# An antibody Fv against a ChrR-like cupin protein

A phenylalanine on one of the target's strands marks this site, a hydrophobic patch with lysines and acidic residues in the surrounding loops. The target is a ChrR-like cupin domain-containing protein from Colletotrichum, possibly one domain of it. Every structure and every verdict on binding here is computed, not measured.

Target sequence: MPLAPKVWIKLVKLSPETGSYTVIVRAEKGGVLPRHRHIESAEIYVIRGDGKHPQTGHFAQGDYVSERKGAVHDPLVFEDEVEMFMMSNGPSAFIDDEGRDLFLMDVPMLQHLADSTSEATCLCEDLNIS

Starting Fv: VH: QVQLVQSGAEVKKPGASVKVSCKASGYFIYLRNIHWVRQAPGQGLEYMGWIALYSREANYAQKFQGRVTMTRDTSISTVYMEVRRLRSDDTAVYYCATEPGYNLVWGQGTLVTVSS VL: DIVMTQSPSSLSASVGDRVTITCRASQNVDNDLHWYQHEPGKAPKLLIYAASNLHGGVTSRFSGSGSGTDFTLTISTLQPEDFATYYCLQDYTSLWTFGGGTKVDIK

The predicted pose of the binder on its target:
């Protein structure tokens, strides 16, 4: 499902009990992941591709990236195609340039989107592989 | 579902300016770029530029640099496109749109007529 | 800027004809090439995204092929509702570029 300009997510696992979720993030060249705040920590594994995160530096295929609780990240512009496995321990708040919260990405929102689209069937197939 | 609703038609004189609004609704809409495209009578589609709802970043096609300003109001999920120093050849239907590809959504279009 | 050269600029065809439209990019755009059908007074309609993927609800008479710089839209059996103008669009760069359009008229 599309998240941002040339950036997609695929739902792998939703855990309502803990508020954690797992997604695969796929970005094309020129994709933008907008500014956001991790309310809880997140763990990221780079499946393929490489890039440069403004605050964590260069990353490449096989790298493991850990985002601390409360971290605020400037927008990430992908210079090449990248695919990442991300496990978030809680919500992420997307914010504008003025720091205003735009919306919260959390399990209730992701579950609602999965339930309301025909793409949920494809995401369910991927969830079964875990 | 993602939806874009534009402001109504406008009639302007040469030298004036026009400001067209585009209100967005739907999931992840705040993370989208909003693009502007126009079509003058008897002509093809002409790309104007884009603005991000999540930031103040706007980028303009070379032809429109200096005459077009795009702004946004995140509190009402609305972007604005303003054309200054209007000429008769700015008469067109103006469209806002999301990113191209399988999730592309167009606004209904706004006719701007520039006549003396 | 990436220039999209669309060919032909117009054509006349009969119902039942096979129609082929081409789009050439001035530099590599990978598969970031999309095809639109456009009727005056209406918003453009997406037919094919990412070079070859048929958009949902679009008839399978439409197909797309190509990658890199050379792309083709094919209408296998032209129908009365297919008389329109067709545009290619690249979004490989953040600023889009449209092809010049191909008007398909009834013979």
């Amino acid at each position: 499902m599309p998240l941002a300009p040339k950036v997609w997510i695929k739902l792998v696992k939703l855990s309502p009990e803990t508020g954690s979720y797992t997604v695969i993030v796929r970005a094309e060249k020129g994709g933008v992941l907008p500014r956001h705040r991790h309310i809880e920590s997140a763990e990221i594994y780079v499946i393929r591709g490489d890039g440069k995160h403004p605050q964590t530096g260069h990353f490449a295929q096989g790298d493991y990236v850990s985002e601390r609780k409360g971290a605020v990240h400037d927008p990430l512009v992908f210079e090449d195609e990248v695919e990442m496995f991300m496990m978030s321990n809680g919500p992420s708040a997307f914010i504008d340039d003025e720091g205003r919260d735009l919306f919260l990405m959390d399990v209730p929102m992701l579950q609602h989107l999965a339930d309301s689209t025909s793409e949920a069937t494809c995401l369910c197939e991927d969830l079964n592989i875990s | 579902q993602v939806q874009l609703v534009q402001s109504g038609a406008e009639v302007k004189k040469p030298g004036a300016s026009v400001k067209v609004s585009c209100k967005a609704s739907g999931y992840f809409i705040y993370l989208r770029n909003i693009h502007w495209v126009r079509q003058a009578p008897g002509q093809g589609l002409e790309y104007m530029g884009w603005i991000a709802l999540y930031s103040r970043e706007a980028n303009y096609a070379q032809k429109f640099q200096g005459r077009v300003t795009m702004t946004r109001d995140t509190s009402i999920s609305t972007v604005y496109m303003e054309v200054r120093r209007l000429r008769s050849d700015d008469t067109a239907v103006y469209y806002c749109a999301t990113e191209p590809g399988y999730n592309l959504v167009w606004g209904q279009g706004t006719l701007v007529t520039v006549s003396s | 800027d990436i220039v999209m050269t669309q060919s032909p600029s117009s054509l006349s065809a009969s119902v039942g004809d096979r129609v082929t439209i081409t789009c050439r990019a001035s530099q590599n755009v990978d598969n970031d090439l999309h095809w639109y059908q456009h009727e005056p007074g209406k918003a453009p309609k997406l037919l094919i995204y990412a070079a070859s993927n048929l958009h949902g609800g679009v008839t399978s008479r439409f197909s797309g092929s190509g990658s890199g710089t050379d792309f083709t839209l094919t209408i296998s059996t032209l129908q009365p509702e297919d008389f329109a103008t067709y545009y290619c669009l690249q979004d490989y760069t953040s600023l889009w570029t449209f092809g010049g359009g191909t008007k398909v008229d009834i013979k």

Numbering runs sequentially along each chain. Each variant is compared with the parent sequence, the best design up to that point.

## Phenylalanine in place of light-chain Asp32

Does this substitution give the target a stronger partner than the parent sequence?

Result: Yes, a stronger one is predicted, and Phe32 is carried forward. Asp32 sits in CDR-L1, near the like charge of target Glu28. Phenylalanine packs against target Lys6, Glu28 and Lys29, probably trading repulsion for contact with their aliphatic stems. Heavy-chain Asn33 meanwhile loosens against target Pro5.

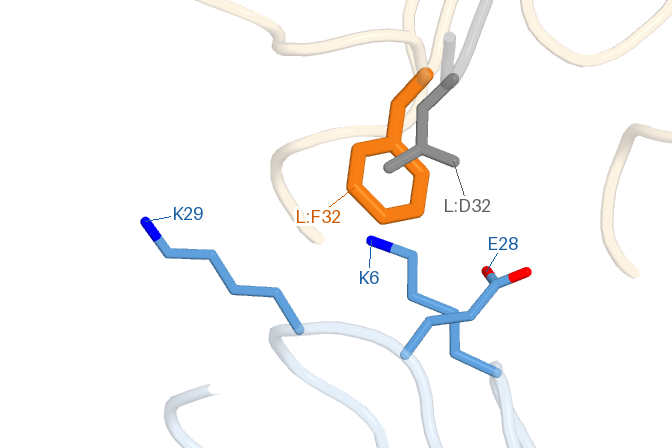
Phenylalanine (orange) in place of light-chain Asp32 (gray), with target Lys6, Glu28 and Lys29 (blue). Throughout, dashed lines are the polar contacts of just the one model drawn; a bond that most other predictions lack is treated as absent in the text.

## Threonine in place of heavy-chain Leu31, histidine in place of heavy-chain Asn33

Would you expect this pair to help the binder engage the target?

Result: No, it is predicted to hinder engagement severely, leaving no reliable pose. In CDR-H1, Leu31 nestles against target Leu3, Ala4, Pro34, Phe94 and Phe103, while Asn33 only grazes target Pro5. Small, polar threonine may suit that greasy pocket poorly, but neither substitution is isolated.

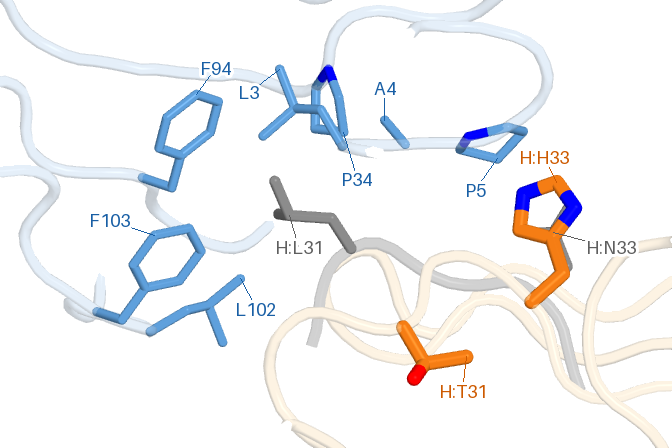
Heavy-chain Thr31 and His33, overlaid on the parent pose, with target Leu3, Pro5, Phe94 and Phe103.

## Isoleucine in place of heavy-chain Leu31

Only variants that improve binding are worth keeping. Does this one qualify?

Result: It doesn't; predicted binding drops sharply, and the placement becomes uncertain. Isoleucine matches leucine in size and hydrophobicity but branches next to the backbone. The pocket beside target Phe94 and Phe103 therefore seems to select for shape.

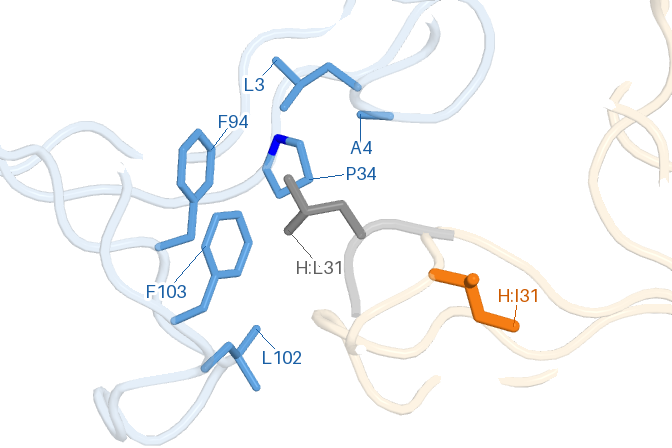
Isoleucine in place of heavy-chain Leu31, overlaid on the parent pose, with target Leu3, Pro34, Phe94 and Phe103.

## Phenylalanine in place of heavy-chain Tyr27, methionine in place of heavy-chain Asn33

Does this pair improve or worsen binding?

Result: It greatly worsens predicted binding, with no trustworthy pose. Tyr27 of CDR-H1 rests on target Met109, His112 and Leu113 and hydrogen-bonds to His112. Phenylalanine lacks its hydroxyl, and methionine puts a longer, nonpolar side chain near target Pro5. Either could be responsible.

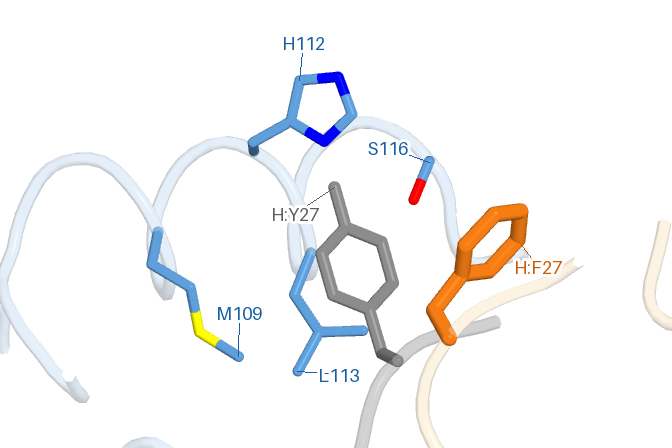
Phenylalanine in place of heavy-chain Tyr27, overlaid on the parent pose, with target Met109, His112 and Leu113.

## Leucine in place of heavy-chain Phe28

Would this variant outcompete the parent sequence for the target?

Result: No, it is expected to lose by a wide margin, and its docking is unresolved. Phe28 of CDR-H1 contacts target Leu3, Ile9, Phe103, Met105, Met109 and Leu113. Leucine is probably too small to fill this cavity between strands and helix as a flat ring does.

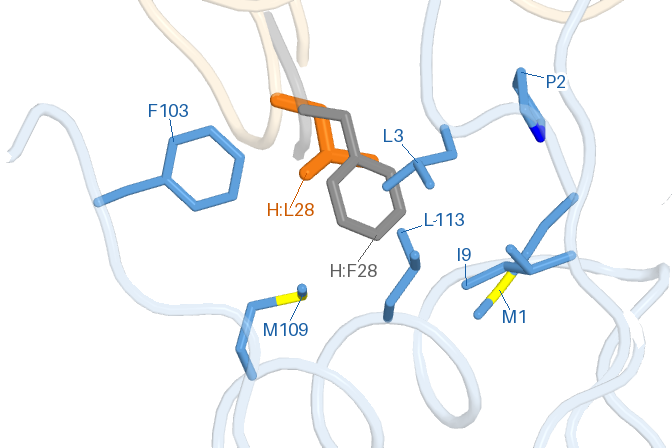
Leucine in place of heavy-chain Phe28, with target Leu3, Ile9, Phe103, Met109 and Leu113.

## Tryptophan in place of heavy-chain Leu53

Does this substitution favour binding or disfavour it?

Result: It strongly disfavours predicted binding, and no dependable pose emerges. Leu53 of CDR-H2 only brushes target Leu102, so the contacts do not explain the loss. The bulky indole might disturb the binder's own loops.

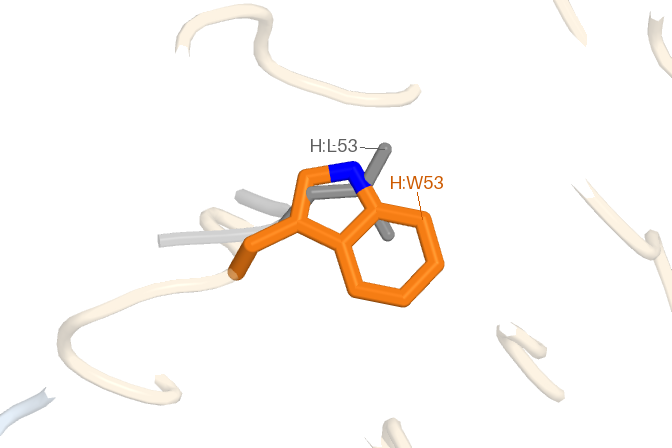
Tryptophan in place of heavy-chain Leu53, with no target residue near enough to draw.

## Glutamate in place of light-chain Asp30

Does this substitution make a stronger partner for the target?

Result: No, a roughly equivalent one is predicted, and Asp30 stays. This CDR-L1 aspartate hardly reaches target Lys29, whereas the longer glutamate forms a salt bridge with it. Heavy-chain Asn33 also regains its packing on target Pro5. The bridge may add little because water competes for both charges.

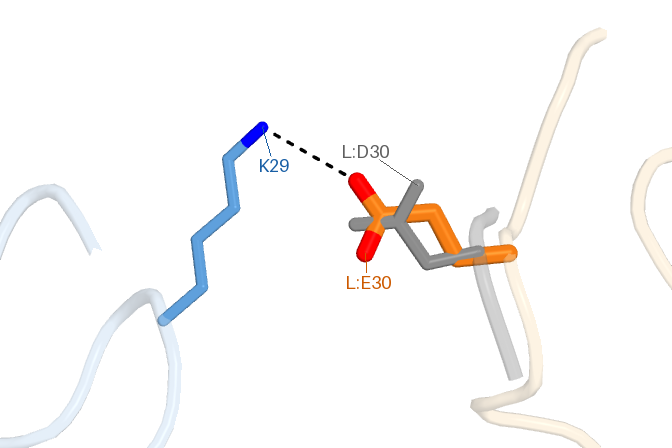
Glutamate in place of light-chain Asp30, with target Lys29.

## Serine in place of heavy-chain Glu99

Would you expect serine here to help engagement?

Result: No, modelled engagement suffers badly, with no credible pose. Glu99 of CDR-H3 makes only glancing contact with target Pro5, too little to account for this. It may instead support the binder's loop structure.

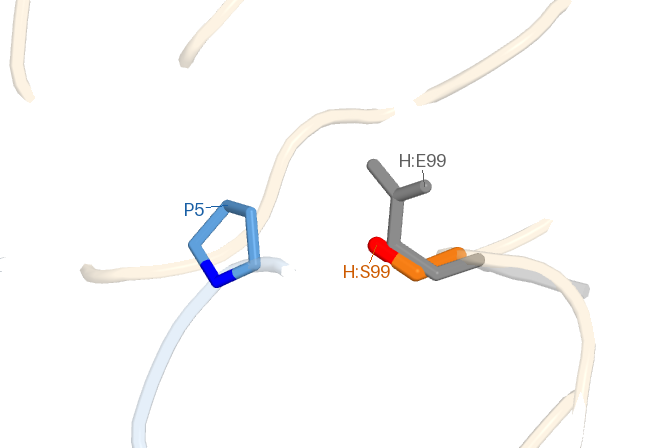
Serine in place of heavy-chain Glu99, with target Pro5.

## Isoleucine in place of heavy-chain Leu31, lysine in place of light-chain Phe32

Does this pair qualify as an improvement in binding?

Result: It doesn't; computed binding falls steeply, and the pose is again uncertain. The pair removes leucine from the hydrophobic pocket and replaces the ring against target Lys6, Glu28 and Lys29 with a positive charge. Isoleucine alone already causes such a fall, so lysine cannot be judged.

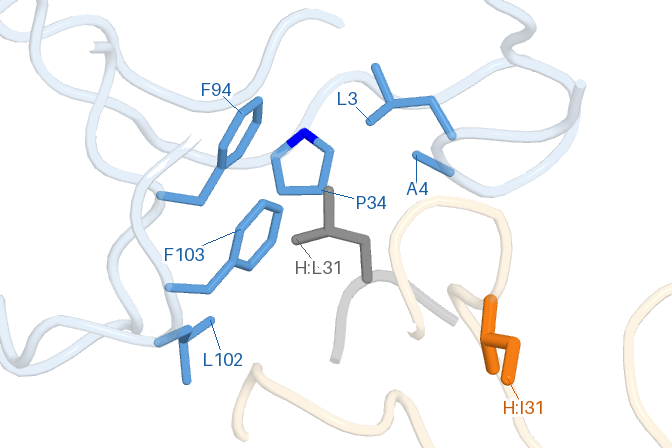
Isoleucine in place of heavy-chain Leu31, overlaid on the parent pose, with target Leu3, Ala4, Phe94 and Phe103.

## Arginine in place of heavy-chain Asn33, tryptophan in place of heavy-chain Tyr54

Can you tell whether these substitutions improve or worsen binding?

Result: They improve predicted binding, and both join the parent sequence. Arg33 packs on target Pro5, which asparagine only skims. Trp54 in CDR-H2 keeps tyrosine's contacts with target Pro5 and Pro34 and adds a hydrogen bond between its backbone and that of target Asp97. Heavy-chain Phe28 also reaches target Met1. Fuller coverage of the proline rings may help, though the credit cannot be divided.

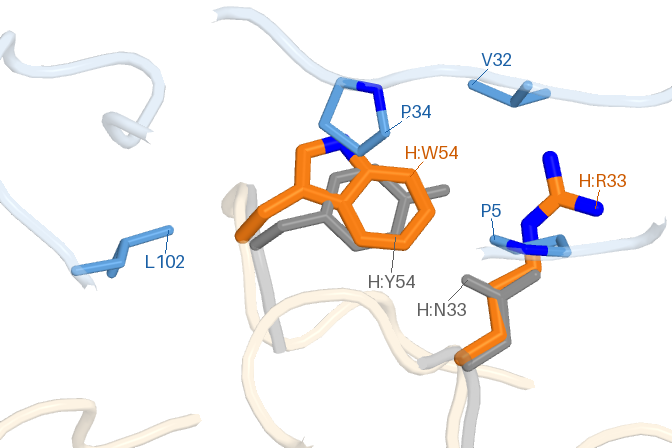
Heavy-chain Arg33 and Trp54 in place of asparagine and tyrosine, with target Pro5, Val32 and Pro34.

## Aspartate in place of heavy-chain Pro100, leucine in place of light-chain Tyr92

Would this variant outcompete the parent sequence?

Result: Yes, the prediction says it would, and both substitutions are kept. Pro100 of CDR-H3 has no consistent target contact, and aspartate only grazes target Pro2. Leu92 in CDR-L3 retains the backbone hydrogen bond to target Lys6 and adds packing on target Lys29.

Nearby, heavy-chain Tyr102 gains packing and a hydrogen bond with target Glu28. Heavy-chain Tyr27 leaves target His112 and touches target Pro2, while heavy-chain Arg32 loses a hydrogen bond to the backbone of target Leu3. The gain may come from this wider resettling, and neither substitution can claim it alone.

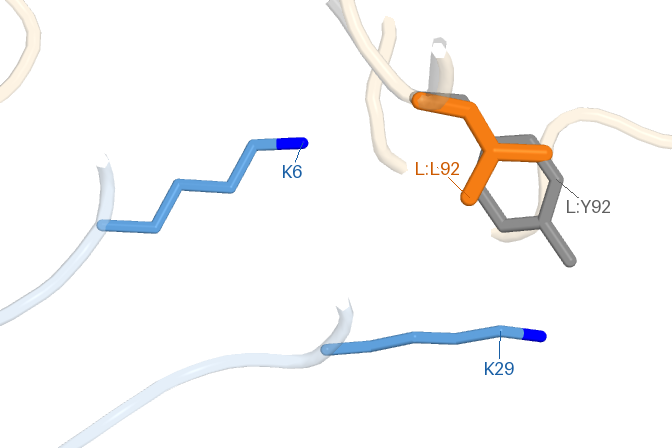
Leucine in place of light-chain Tyr92, with target Lys6 and Lys29.

## Glutamate in place of light-chain Asp91

Does the longer acid favour binding or disfavour it?

Result: Neither, it seems; predicted binding is about level, and Asp91 stays. Both residues hydrogen-bond to target Lys6 through the CDR-L3 backbone, which may be why length matters little. Glutamate's added packing on that lysine brings no evident benefit.

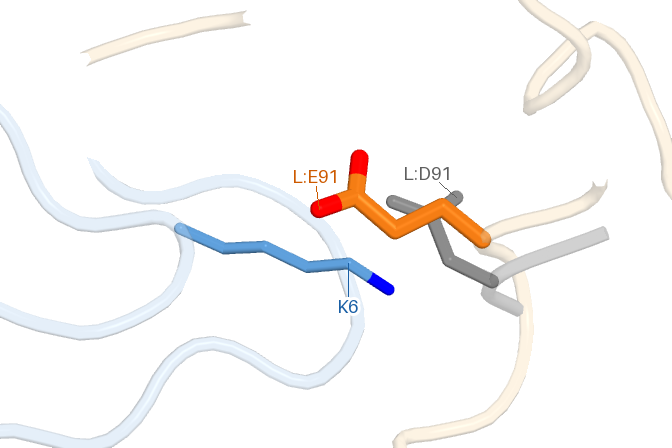
Glutamate in place of light-chain Asp91, with target Lys6.

## Lysine in place of heavy-chain Arg33, tyrosine in place of light-chain Leu92

Does this pair give the target a stronger partner?

Result: No, a weaker one is predicted. Lys33 still packs on target Pro5. Tyr92 packs on and hydrogen-bonds to target Lys29, and heavy-chain Ser55 gains a hydrogen bond to target Asp97, but the backbone bond from position 92 to target Lys6 disappears. That loss may matter, although tyrosine makes this bond in earlier designs and lysine could share the blame.

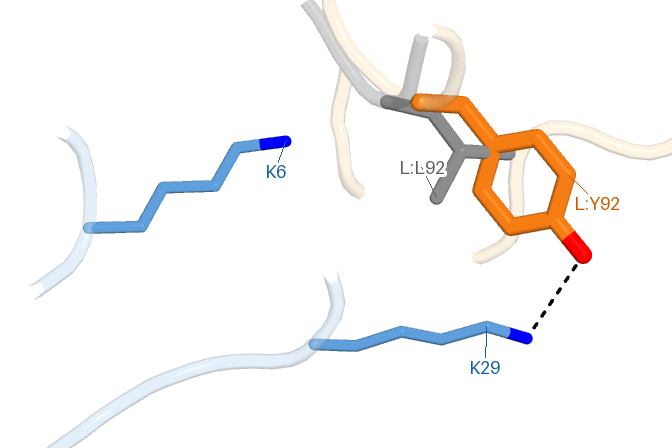
Tyrosine in place of light-chain Leu92, with target Lys6 and Lys29.

## Valines in place of heavy-chain Leu31 and Leu53

Would you expect these two valines to help engagement?

Result: No, they are predicted to hinder it greatly, leaving the pose in doubt. Leu53 has no steady target contact, while Leu31 fills the pocket at target Phe94 and Phe103. Like threonine and isoleucine, valine branches next to the backbone, so it may fit that pocket poorly. An effect at position 53 remains possible.

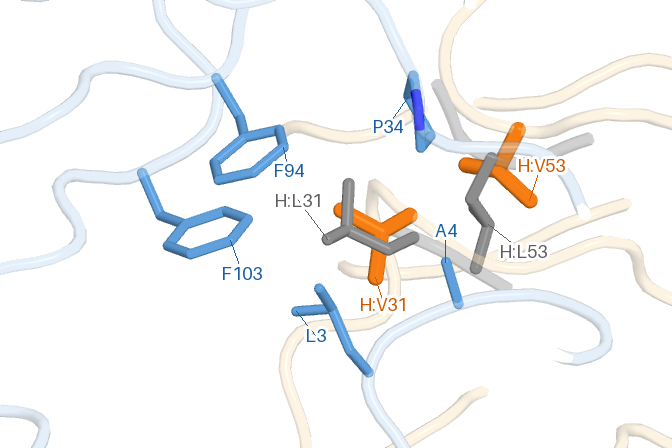
Valines in place of heavy-chain Leu31 and Leu53, overlaid on the parent pose, with target Leu3, Pro34, Phe94 and Phe103.

## The resulting design

The best design carries heavy-chain Arg33, Trp54 and Asp100 with light-chain Phe32 and Leu92. Its predicted binding is far better than that of the starting Fv, and its interface is modelled with confidence.

Final Fv: VH: QVQLVQSGAEVKKPGASVKVSCKASGYFIYLRRIHWVRQAPGQGLEYMGWIALWSREANYAQKFQGRVTMTRDTSISTVYMEVRRLRSDDTAVYYCATEDGYNLVWGQGTLVTVSS VL: DIVMTQSPSSLSASVGDRVTITCRASQNVDNFLHWYQHEPGKAPKLLIYAASNLHGGVTSRFSGSGSGTDFTLTISTLQPEDFATYYCLQDLTSLWTFGGGTKVDIK

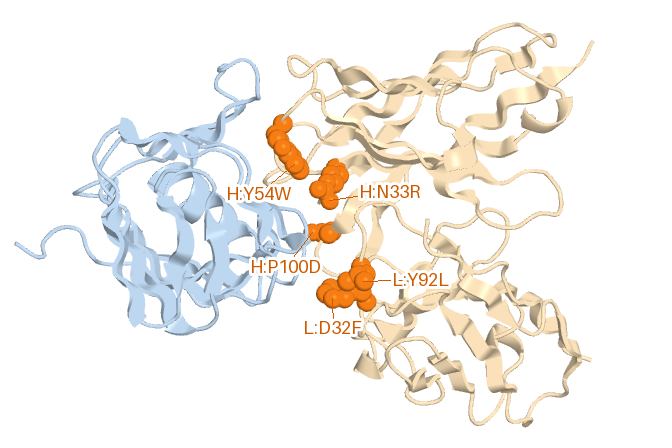
The final complex, with the target pale blue, the binder pale orange and the changed side chains as orange spheres.

## What this target wants

The predictions favour a hydrophobic core built on CDR-H1: an aromatic ring at heavy-chain 28 and leucine at heavy-chain 31, both against target Leu3 and Phe103. They also favour heavy-chain Arg33 and Trp54, as a pair, over target Pro5 and Pro34.

Around target Lys6, Glu28 and Lys29, they prefer phenylalanine to aspartate at light-chain 32, with backbone hydrogen bonds to Lys6 from light-chain 91 and 92. Leucine at light-chain 92 is favoured together with heavy-chain Asp100, and either acid serves at light-chain 30 or 91. Heavy-chain Arg56 and Arg72 form salt bridges with target Glu98 and Asp97 respectively, though neither is tested by substitution.

The predictions argue against shrinking heavy-chain Phe28 or placing a beta-branched residue at heavy-chain 31. They also disfavour tryptophan at heavy-chain 53 and serine at heavy-chain 99, even though those positions scarcely meet the target.